# Editing a nanobody against aspartate 1-decarboxylase

The target is bacterial aspartate 1-decarboxylase: MLRAFLRSKIHRATVTHVDVEYEGSLSLDEDLMTAAGLWPFERIDVWNVSNGERFSTYIIRGEKGSRQVGVYGAAGRKVKVGDIIIIAAYAYLEDDEVEFFTPKIVLMEEGNRIGRVK

The starting binder is a nanobody, numbered sequentially like the target: QVQLVESGGGLVQPRGSLRLSCAASGFDRAALMSSWYRQAPGKEREMVSTISSDGGFINYSDSVKGRFTISRDNAKNTVYLHMNSLKPEDTAVYYCNAWQGGESPWGQGTQVTVSS

Co-folded model of the target and the binder:
């Protein structure tokens, strides 16, 4: 039986730019993707701490070191620049994979600096 | 075709100041996010400062915070880096970068040299 488990979470990132006119997606600084173990085009869920909205989208790679967290397309209607968001990705695990599975958690610092990774 | 042209680099004494400019052309509208990076010889390119198109997100690397200021003039499609209290460690080629939703064009760079 496959069950969905949290695989990765970026906790309290700041939205850096929004454009509803570009193709729908969310761009992440490549350094942040590496820290969180996230890949281009991977599905993510986003929880907006600032306004309570939730949505799903996919990742596109942003410039390394830019500290960007950009939101595009229809998802842009659910955020504004400066909003604090949580980004979550899930894995489907078999029962025998659950016991030793640990999600990767990235705690963000001011200005989208990467803080503790656990 | 988008082009970015940096200018304003040069030789400056320690504690001096410079203003770098990044002029953009060929954009239908302002870049969503613009950044300054620098690369010293033998080092990796590093982010110096970044600014969103509406100015709502501005950030600096720890090494320049308090000394450098990023700003933009959307009417001129130009991004600036005001550099104060310059140190020999700030010597590098400075590049501007623009993000346009999956595209990330770069300028050619401008040399900043702070005498030791």
């Amino acid at each position: 039986m496959l069950r969905a488990f949290l695989r990765s979470k970026i906790h309290r990132a700041t939205v850096t730019h929004v454009d509803v006119e570009y193709e729908g997606s969310l761009s992440l600084d490549e350094d942040l993707m590496t820290a969180a173990g996230l890949w281009p085009f991977e599905r993510i869920d986003v929880w907006n701490v600032s306004n309570g909205e939730r949505f799903s989208t996919y990742i596109i790679r942003g410039e390394k070191g830019s500290r960007q967290v950009g939101v595009y397309g229809a998802a842009g209607r659910k955020v504004k620049v400066g909003d604090i968001i949580i980004i979550a990705a899930y894995a489907y695990l078999e029962d025998d994979e659950v016991e030793f599975f640990t999600p990767k958690i990235v705690l963000m610092e001011e200005g989208n600096r990467i803080g503790r990774v656990k | 075709q988008v082009q970015l042209v940096e200018s304003g680099g040069g030789l400056v004494q320690p504690r001096g100041s410079l203003r770098l400019s990044c002029a953009a052309s060929g954009f239908d509208r302002a870049a969503l996010m613009s950044s300054w990076y620098r690369q010293a010889p033998g080092k990796e390119r590093e982010m110096v400062s970044t600014i969103s198109s509406d100015g709502g997100f501005i950030n600096y690397s720890d090494s320049v915070k308090g000394r450098f200021t990023i700003s933009r003039d959307n009417a001129k499609n130009t991004v600036y880096l005001h550099m104060n209290s310059l140190k020999p460690e700030d010597t590098a080629v400075y590049y501007c970068n623009a993000w346009q939703g999956g595209e990330s064009p770069w300028g050619q760079g401008t040399q900043v040299t702070v005498s030791s």

All structures and outcomes here are computed, and none has been measured.

## Asp54 to Ser and Gln100 to Lys

In the binder, Asp54 of CDR2 grazes target Val81, and Gln100 of CDR3 grazes target Tyr22. With Ser and Lys in their places, the binder is predicted to grip the target less tightly. Neither new residue keeps a steady contact, and binder Trp99 loses a hydrogen bond to target Gln68, which may add to the cost. The starting design remains the parent, the best design so far.

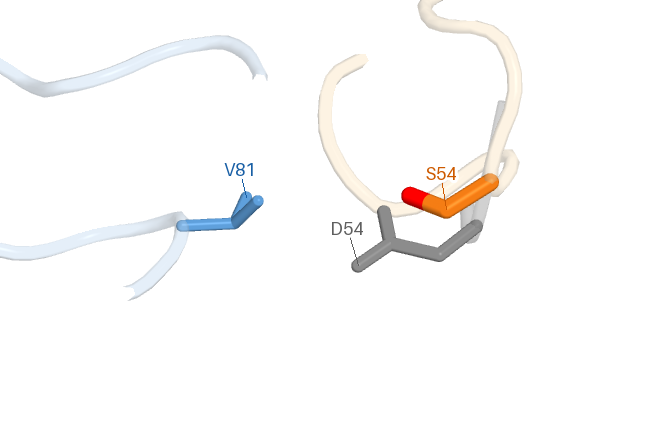
Asp54 to Ser near target Val81, with the old side chain gray, the new one orange and the target blue. These views use one predicted model apiece and draw its polar contacts as dashes; a bond that most other predictions lack is treated as absent in the text.

## Ser104 to Ala

Ser104, in the binder's CDR3, hydrogen-bonds to target Glu63, and Ala removes its hydroxyl. Next to the parent, this variant is predicted to bind far worse. It has no reliable modelled pose, which suggests that the hydroxyl's bond to the carboxylate is an important anchor. Ser104 stays.

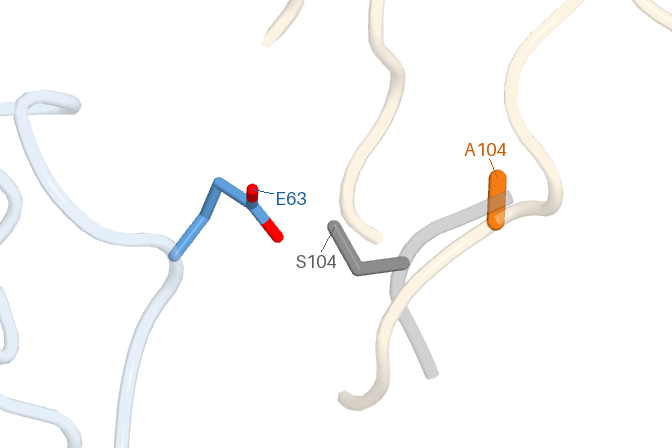
Ser104 to Ala beside target Glu63.

## Leu32 to Phe and Gly101 to Met

Binder Leu32, in CDR1, lies against target His17, Asp19 and Tyr72, while Gly101 in CDR3 brushes target Tyr22 and Tyr72. The change to Phe and Met is predicted to be strongly affinity-reducing. No convincing complex forms. Either larger side chain could crowd the surface around target Tyr72, and both edits are dropped.

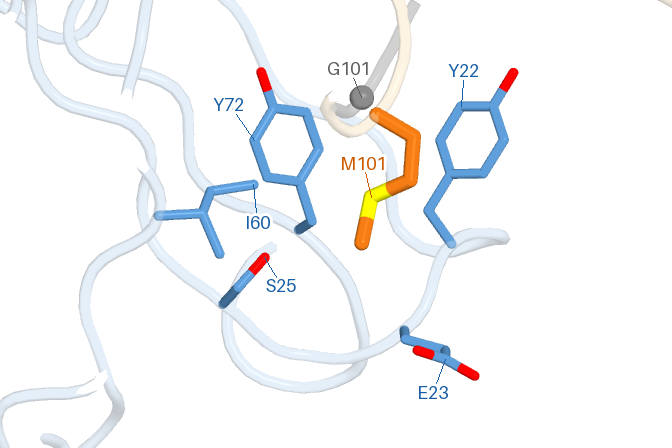
Gly101 to Met among target Tyr22, Glu23, Ser25, Ile60 and Tyr72.

## Ser52 to Thr and Gly56 to Thr

In the binder's CDR2, Ser52 and Gly56 lightly touch target Thr16 and Val81, respectively. Making both Thr is a predicted setback. Thr52 now rests against target Thr16, and binder Met33 and Thr50 reach target Ser66, while Thr56 still only skims Val81. These added contacts do not explain the loss. The parent is unchanged.

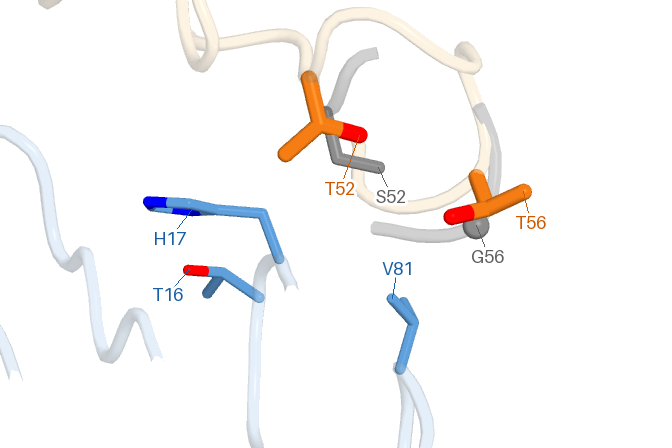
Ser52 to Thr and Gly56 to Thr near target Thr16, His17 and Val81.

## Gln100 to Asn and Gly101 to Pro

These CDR3 neighbors make only glancing contacts, both with target Tyr22 and Gly101 also with target Tyr72. Once Asn and Pro are in place, the binder is expected to bind more tightly.

Asn100 hydrogen-bonds to and lies against target Tyr22, and Pro101 nestles among target Tyr22, Ile60 and Tyr72. Binder Trp99 gains contact with target Ile60 but loses its hydrogen bonds to target Gln68 and Tyr72. Proline's compact ring plausibly suits this hydrophobic patch and stiffens the loop, although the credit belongs to the pair. This design becomes the parent.

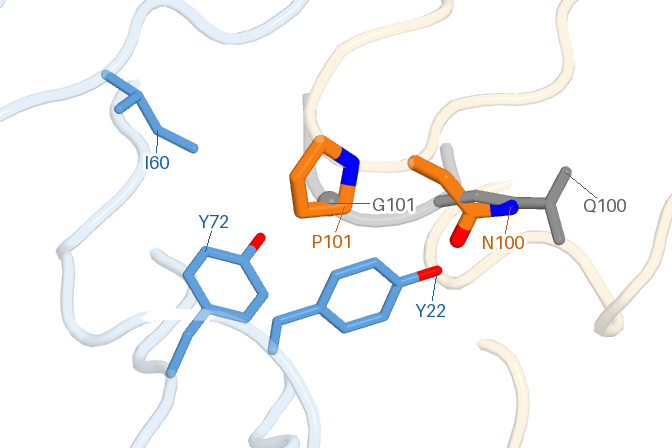
Gly101 to Pro and Gln100 to Asn with target Tyr22, Ile60 and Tyr72.

## Asn59 to Ser

Binder Asn59, in CDR2, hydrogen-bonds to target Arg67 and sits against target Gly111. The complex bearing Ser here is predicted to be tighter than the parent's.

Ser59 keeps both contacts and adds a hydrogen bond to the Gly111 backbone. The backbone of binder Tyr60 now bonds to target Arg67, and binder Thr50 and Phe57 gain contact with target Ser66 and Thr14, though Asn100 eases off target Tyr22. The shorter polar side chain probably lets this face settle closer. Ser59 is carried forward.

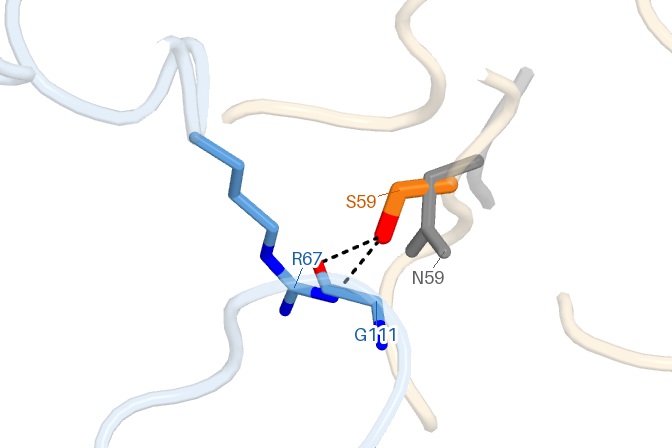
Asn59 to Ser beside target Arg67 and Gly111.

## Leu32 to Glu and Ser59 to Tyr

Binder Leu32 now touches target His17, Asp19, Tyr22 and Tyr72, and Ser59 bonds to target Arg67 and Gly111. The form with Glu and Tyr is predicted to grip far less tightly. Its pose is uncertain. Glu would put negative charge beside target Asp19, and Tyr would put a large ring where a small hydroxyl fits, so either could be responsible. Neither is kept.

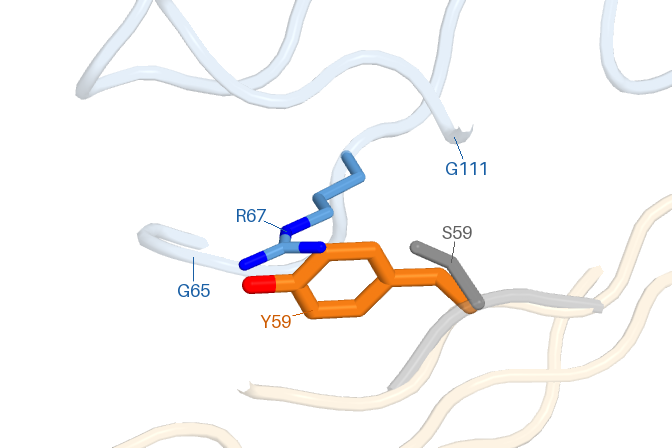
Ser59 to Tyr, laid onto the parent's pose, with target Gly65, Arg67 and Gly111.

## Arg29 to Tyr and Trp99 to Gln

Arg29, in the binder's CDR1, forms a salt bridge with target Asp19 and both bonds to and leans on target Tyr22. Trp99, in CDR3, covers target Ser27, Gly62, Glu63, Gln68 and Tyr72. Next to the parent, the variant with Tyr and Gln is predicted to bind much worse. No dependable pose emerges, perhaps because a charge pair and a broad aromatic surface disappear together. The parent stands.

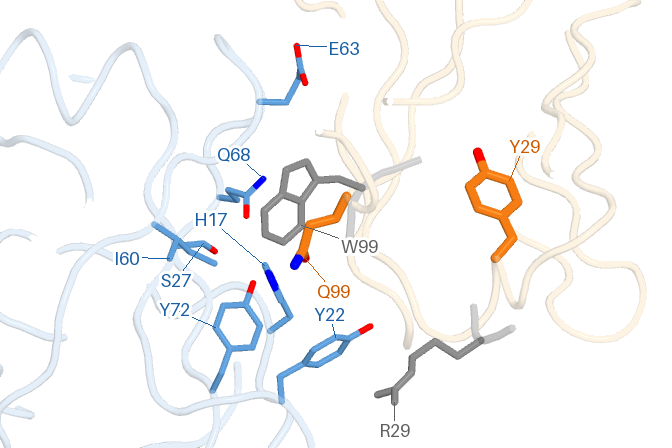
Trp99 to Gln and Arg29 to Tyr, laid onto the parent's pose, with target His17, Tyr22, Ser27, Ile60, Glu63, Gln68 and Tyr72.

## Ser52 to Asn

Binder Ser52 only skims target Thr16 and His17. Changing it to Asn is predicted to be strongly affinity-reducing. The variant cannot be placed with confidence, and serine's slight contacts do not account for that. The larger amide may lack room among the parent's surrounding side chains. The edit is not carried forward.

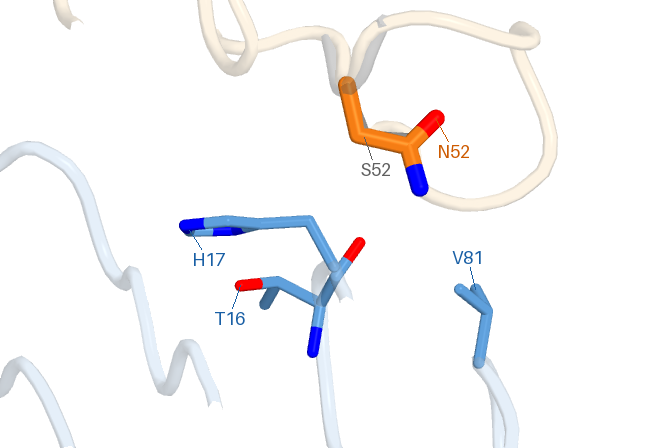
Ser52 to Asn, laid onto the parent's pose, near target Thr16, His17 and Val81.

## Asp54 to Asn and Trp99 to Ile

Binder Asp54 grazes target Val81, while Trp99 spans the target surface from Ser27 to Gln68 and Tyr72. The change to Asn and Ile is a large predicted setback.

Asn54 grazes Val81 as before, but Ile99 reaches only target Gln68. Binder Arg29 and Leu32 stop resting on target Tyr22, and Thr50 loses a bond to the target Ser66 backbone. The likelier cause is Ile, which is hydrophobic but cannot cover what an indole ring does. Both edits are discarded.

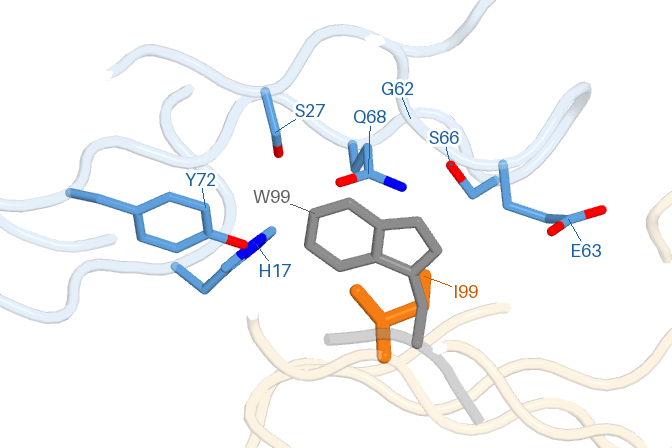
Trp99 to Ile with target His17, Ser27, Gly62, Glu63, Ser66, Gln68 and Tyr72.

## Leu32 to Arg and Ser52 to Leu

Binder Leu32 sits against target His17, Asp19, Tyr22 and Tyr72, and Ser52 is just within reach of target Thr16 and His17. With Arg and Leu in place, the binder is expected to bind far more loosely. There is no trustworthy pose. Arg might in principle pair with target Asp19, but both edits add bulk near target His17, where space may be limited. The parent is retained.

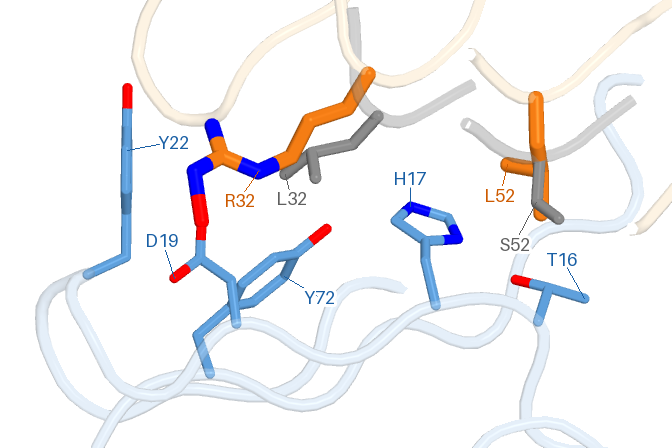
Leu32 to Arg and Ser52 to Leu with target Thr16, His17, Asp19, Tyr22 and Tyr72.

## Ser52 to Ala and Ser59 to Asn

Binder Ser52 brushes target Thr16 and His17, and Ser59 bonds to target Arg67 and Gly111. The complex bearing Ala52 and the original Asn59 is predicted to be looser than the parent's.

Ala52 keeps the light contacts, Asn59 makes both hydrogen bonds, and binder Asn100 returns to target Tyr22. However, binder Thr50 loses its hold on target Ser66, and Met33 leaves target Thr16. This fits the idea that Ser59 helps its neighbors seat, though Ala52 may also contribute. Both serines stay.

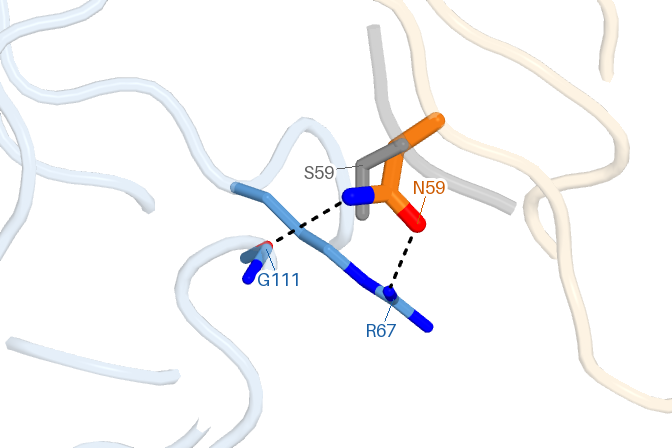
Ser59 to Asn beside target Arg67 and Gly111.

## Arg29 to Trp and Phe57 to Asn

Binder Arg29 pairs with target Asp19, and Phe57 in CDR2 lies across target Thr14, Thr16, Gly111 and Asn112. The form with Trp and Asn is predicted to grip much less tightly.

The pose shifts: Trp29 finds no steady partner, Asn57 meets target Val18, and binder Met33 moves toward target Asp19, Tyr22 and Tyr72. The salt bridge and the phenyl ring probably help hold the binder in register. The edits are dropped.

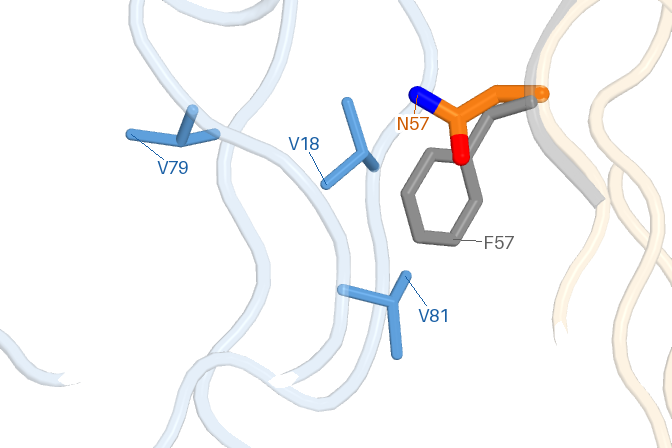
Phe57 to Asn, with the parent laid onto the new pose, near target Val18, Val79 and Val81.

## Ser35 to Ala and Ser59 to Met

Ser35, in the binder's CDR1, grazes target Ser66, while Ser59 bonds to target Arg67 and Gly111. Next to the parent, the variant with Ala and Met is predicted to bind worse. Ala35 has no steady contact, and Met59 touches target Gly111 but makes neither hydrogen bond. Binder Met33, Thr50 and Phe57 each lose a contact too. A nonpolar side chain seems a poor match for the polar partners of position 59. The parent stands.

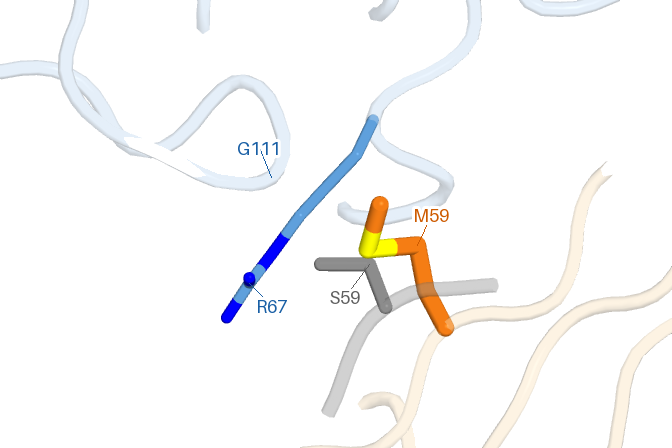
Ser59 to Met beside target Arg67 and Gly111.

## Met33 to Asn and Phe57 to Ser

Met33, in the binder's CDR1, rests on target Thr16, His17 and Gln68, and Phe57 covers the patch around target Thr14 and Gly111. The change to Asn and Ser is predicted to be strongly affinity-reducing.

The binder adopts a different pose, in which Asn33 hydrogen-bonds to target Val18, Asp19 and Tyr22, and Ser57 only brushes target Val18 and Val81. The new bonds apparently cannot replace the packing of two hydrophobic side chains. Neither edit is kept.

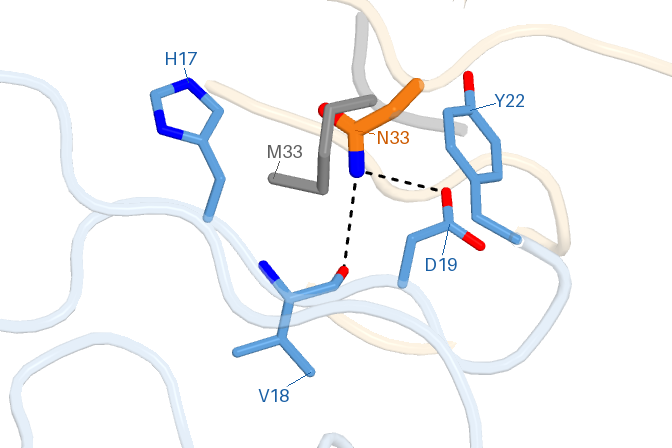
Met33 to Asn, with the parent laid onto the new pose, near target His17, Val18, Asp19 and Tyr22.

## Met33 to Ile and Trp99 to Phe

Binder Met33 and Trp99 both touch target Gln68, with Met33 extending to target Thr16 and His17, and Trp99 to target Ser27, Gly62, Glu63 and Tyr72. Substituting Ile and Phe is a large predicted setback.

Phe99 lies against target His17, Ser27, Gln68, Gly70 and Tyr72 but misses Gly62 and Glu63. Ile33 has no steady contact, and binder Leu32 leaves target His17, Asp19 and Tyr22. The smaller ring may seat differently and draw CDR1 away. The parent is unchanged.

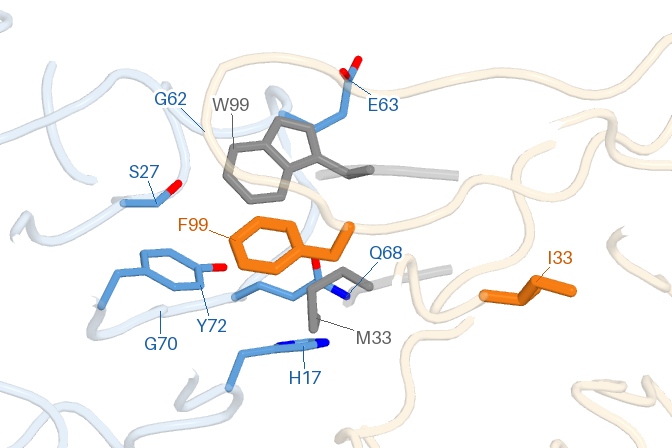
Trp99 to Phe and Met33 to Ile with target His17, Ser27, Gly62, Glu63, Gln68, Gly70 and Tyr72.

## Met33 to Ile and Ser52 to Asn

Binder Met33 rests on target Thr16 and His17 as well as Gln68, and Ser52 skims the first two. Once Ile and Asn are in place, the binder is expected to bind more tightly.

Ile33 keeps target His17 and Gln68 but gives up Thr16, whose backbone now hydrogen-bonds to binder Asn52. Since Asn52 alone fares badly, its effect depends on position 33, where the shorter Ile plausibly frees room for the amide. This design becomes the parent.

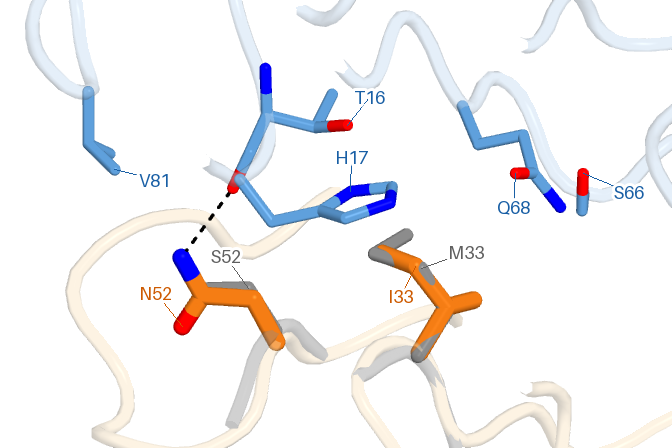
Met33 to Ile and Ser52 to Asn with target Thr16, His17, Ser66, Gln68 and Val81.

## Arg29 to Met and Pro101 to His

Binder Arg29 pairs with target Asp19 and leans on Tyr22, and Pro101 fits among target Tyr22, Ile60 and Tyr72. The complex bearing Met and His is predicted to be far looser than the parent's. No credible pose is found. Met cannot form the salt bridge, and His is larger and more polar than Pro, so either may be at fault. Both edits are dropped.

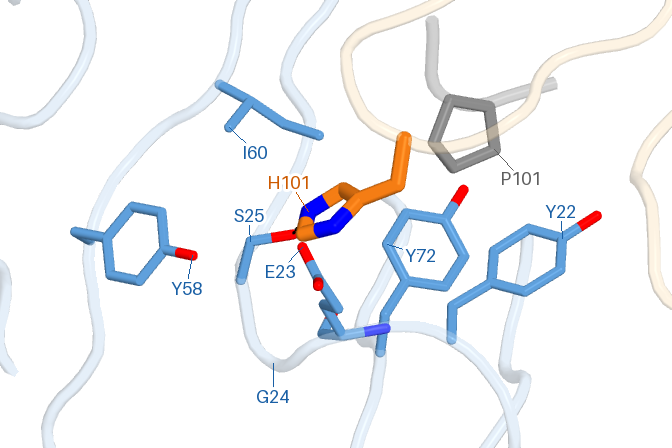
Pro101 to His among target Tyr22, Glu23, Gly24, Ser25, Tyr58, Ile60 and Tyr72.

## The final design

The best design carries Met33 to Ile, Ser52 to Asn, Asn59 to Ser, Gln100 to Asn and Gly101 to Pro. It is predicted to bind far better than the starting nanobody, with a confidently modelled interface.

Its sequence is: QVQLVESGGGLVQPRGSLRLSCAASGFDRAALISSWYRQAPGKEREMVSTINSDGGFISYSDSVKGRFTISRDNAKNTVYLHMNSLKPEDTAVYYCNAWNPGESPWGQGTQVTVSS

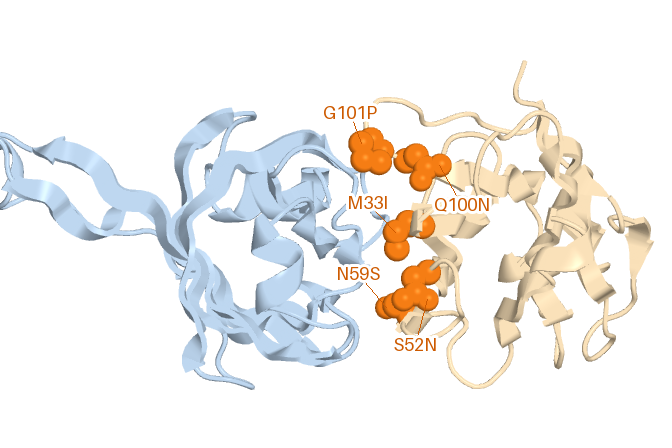
The final complex, with the target pale blue, the binder pale orange and the side chains that differ from the start as orange spheres.

## What the target wants from a binder

The predictions favor a broad aromatic ring at binder position 99, where Trp covers target Ser27, Gly62, Glu63, Gln68 and Tyr72, and a compact Pro at 101 against target Tyr22, Ile60 and Tyr72. They also favor medium-sized aliphatic residues at 32 and 33 against target His17, Phe57 over target Thr14, Thr16 and Gly111, and a positive Arg29 facing target Asp19. Most of this evidence comes from paired edits, so individual shares are uncertain.

Single edits support small hydroxyl side chains at two binder positions: Ser104 for target Glu63, and Ser59 for target Arg67 and Gly111. Asn52 is favored for reaching the target Thr16 backbone when Ile33 accompanies it. In the binder's framework, Tyr37 bonds to the backbone of target Lys64 and Ser66, Met47 lies on target Gly65 and Arg67, Asp62 pairs with target Arg113, and Trp106 rests on target Glu63, though none of these is tested by an edit.

The predictions argue against shrinking binder Trp99 or Phe57, removing the charge at 29 or the hydroxyl at 104, adding bulk or charge at 32, placing large side chains at 59 or 101, and introducing Asn52 while Met33 remains.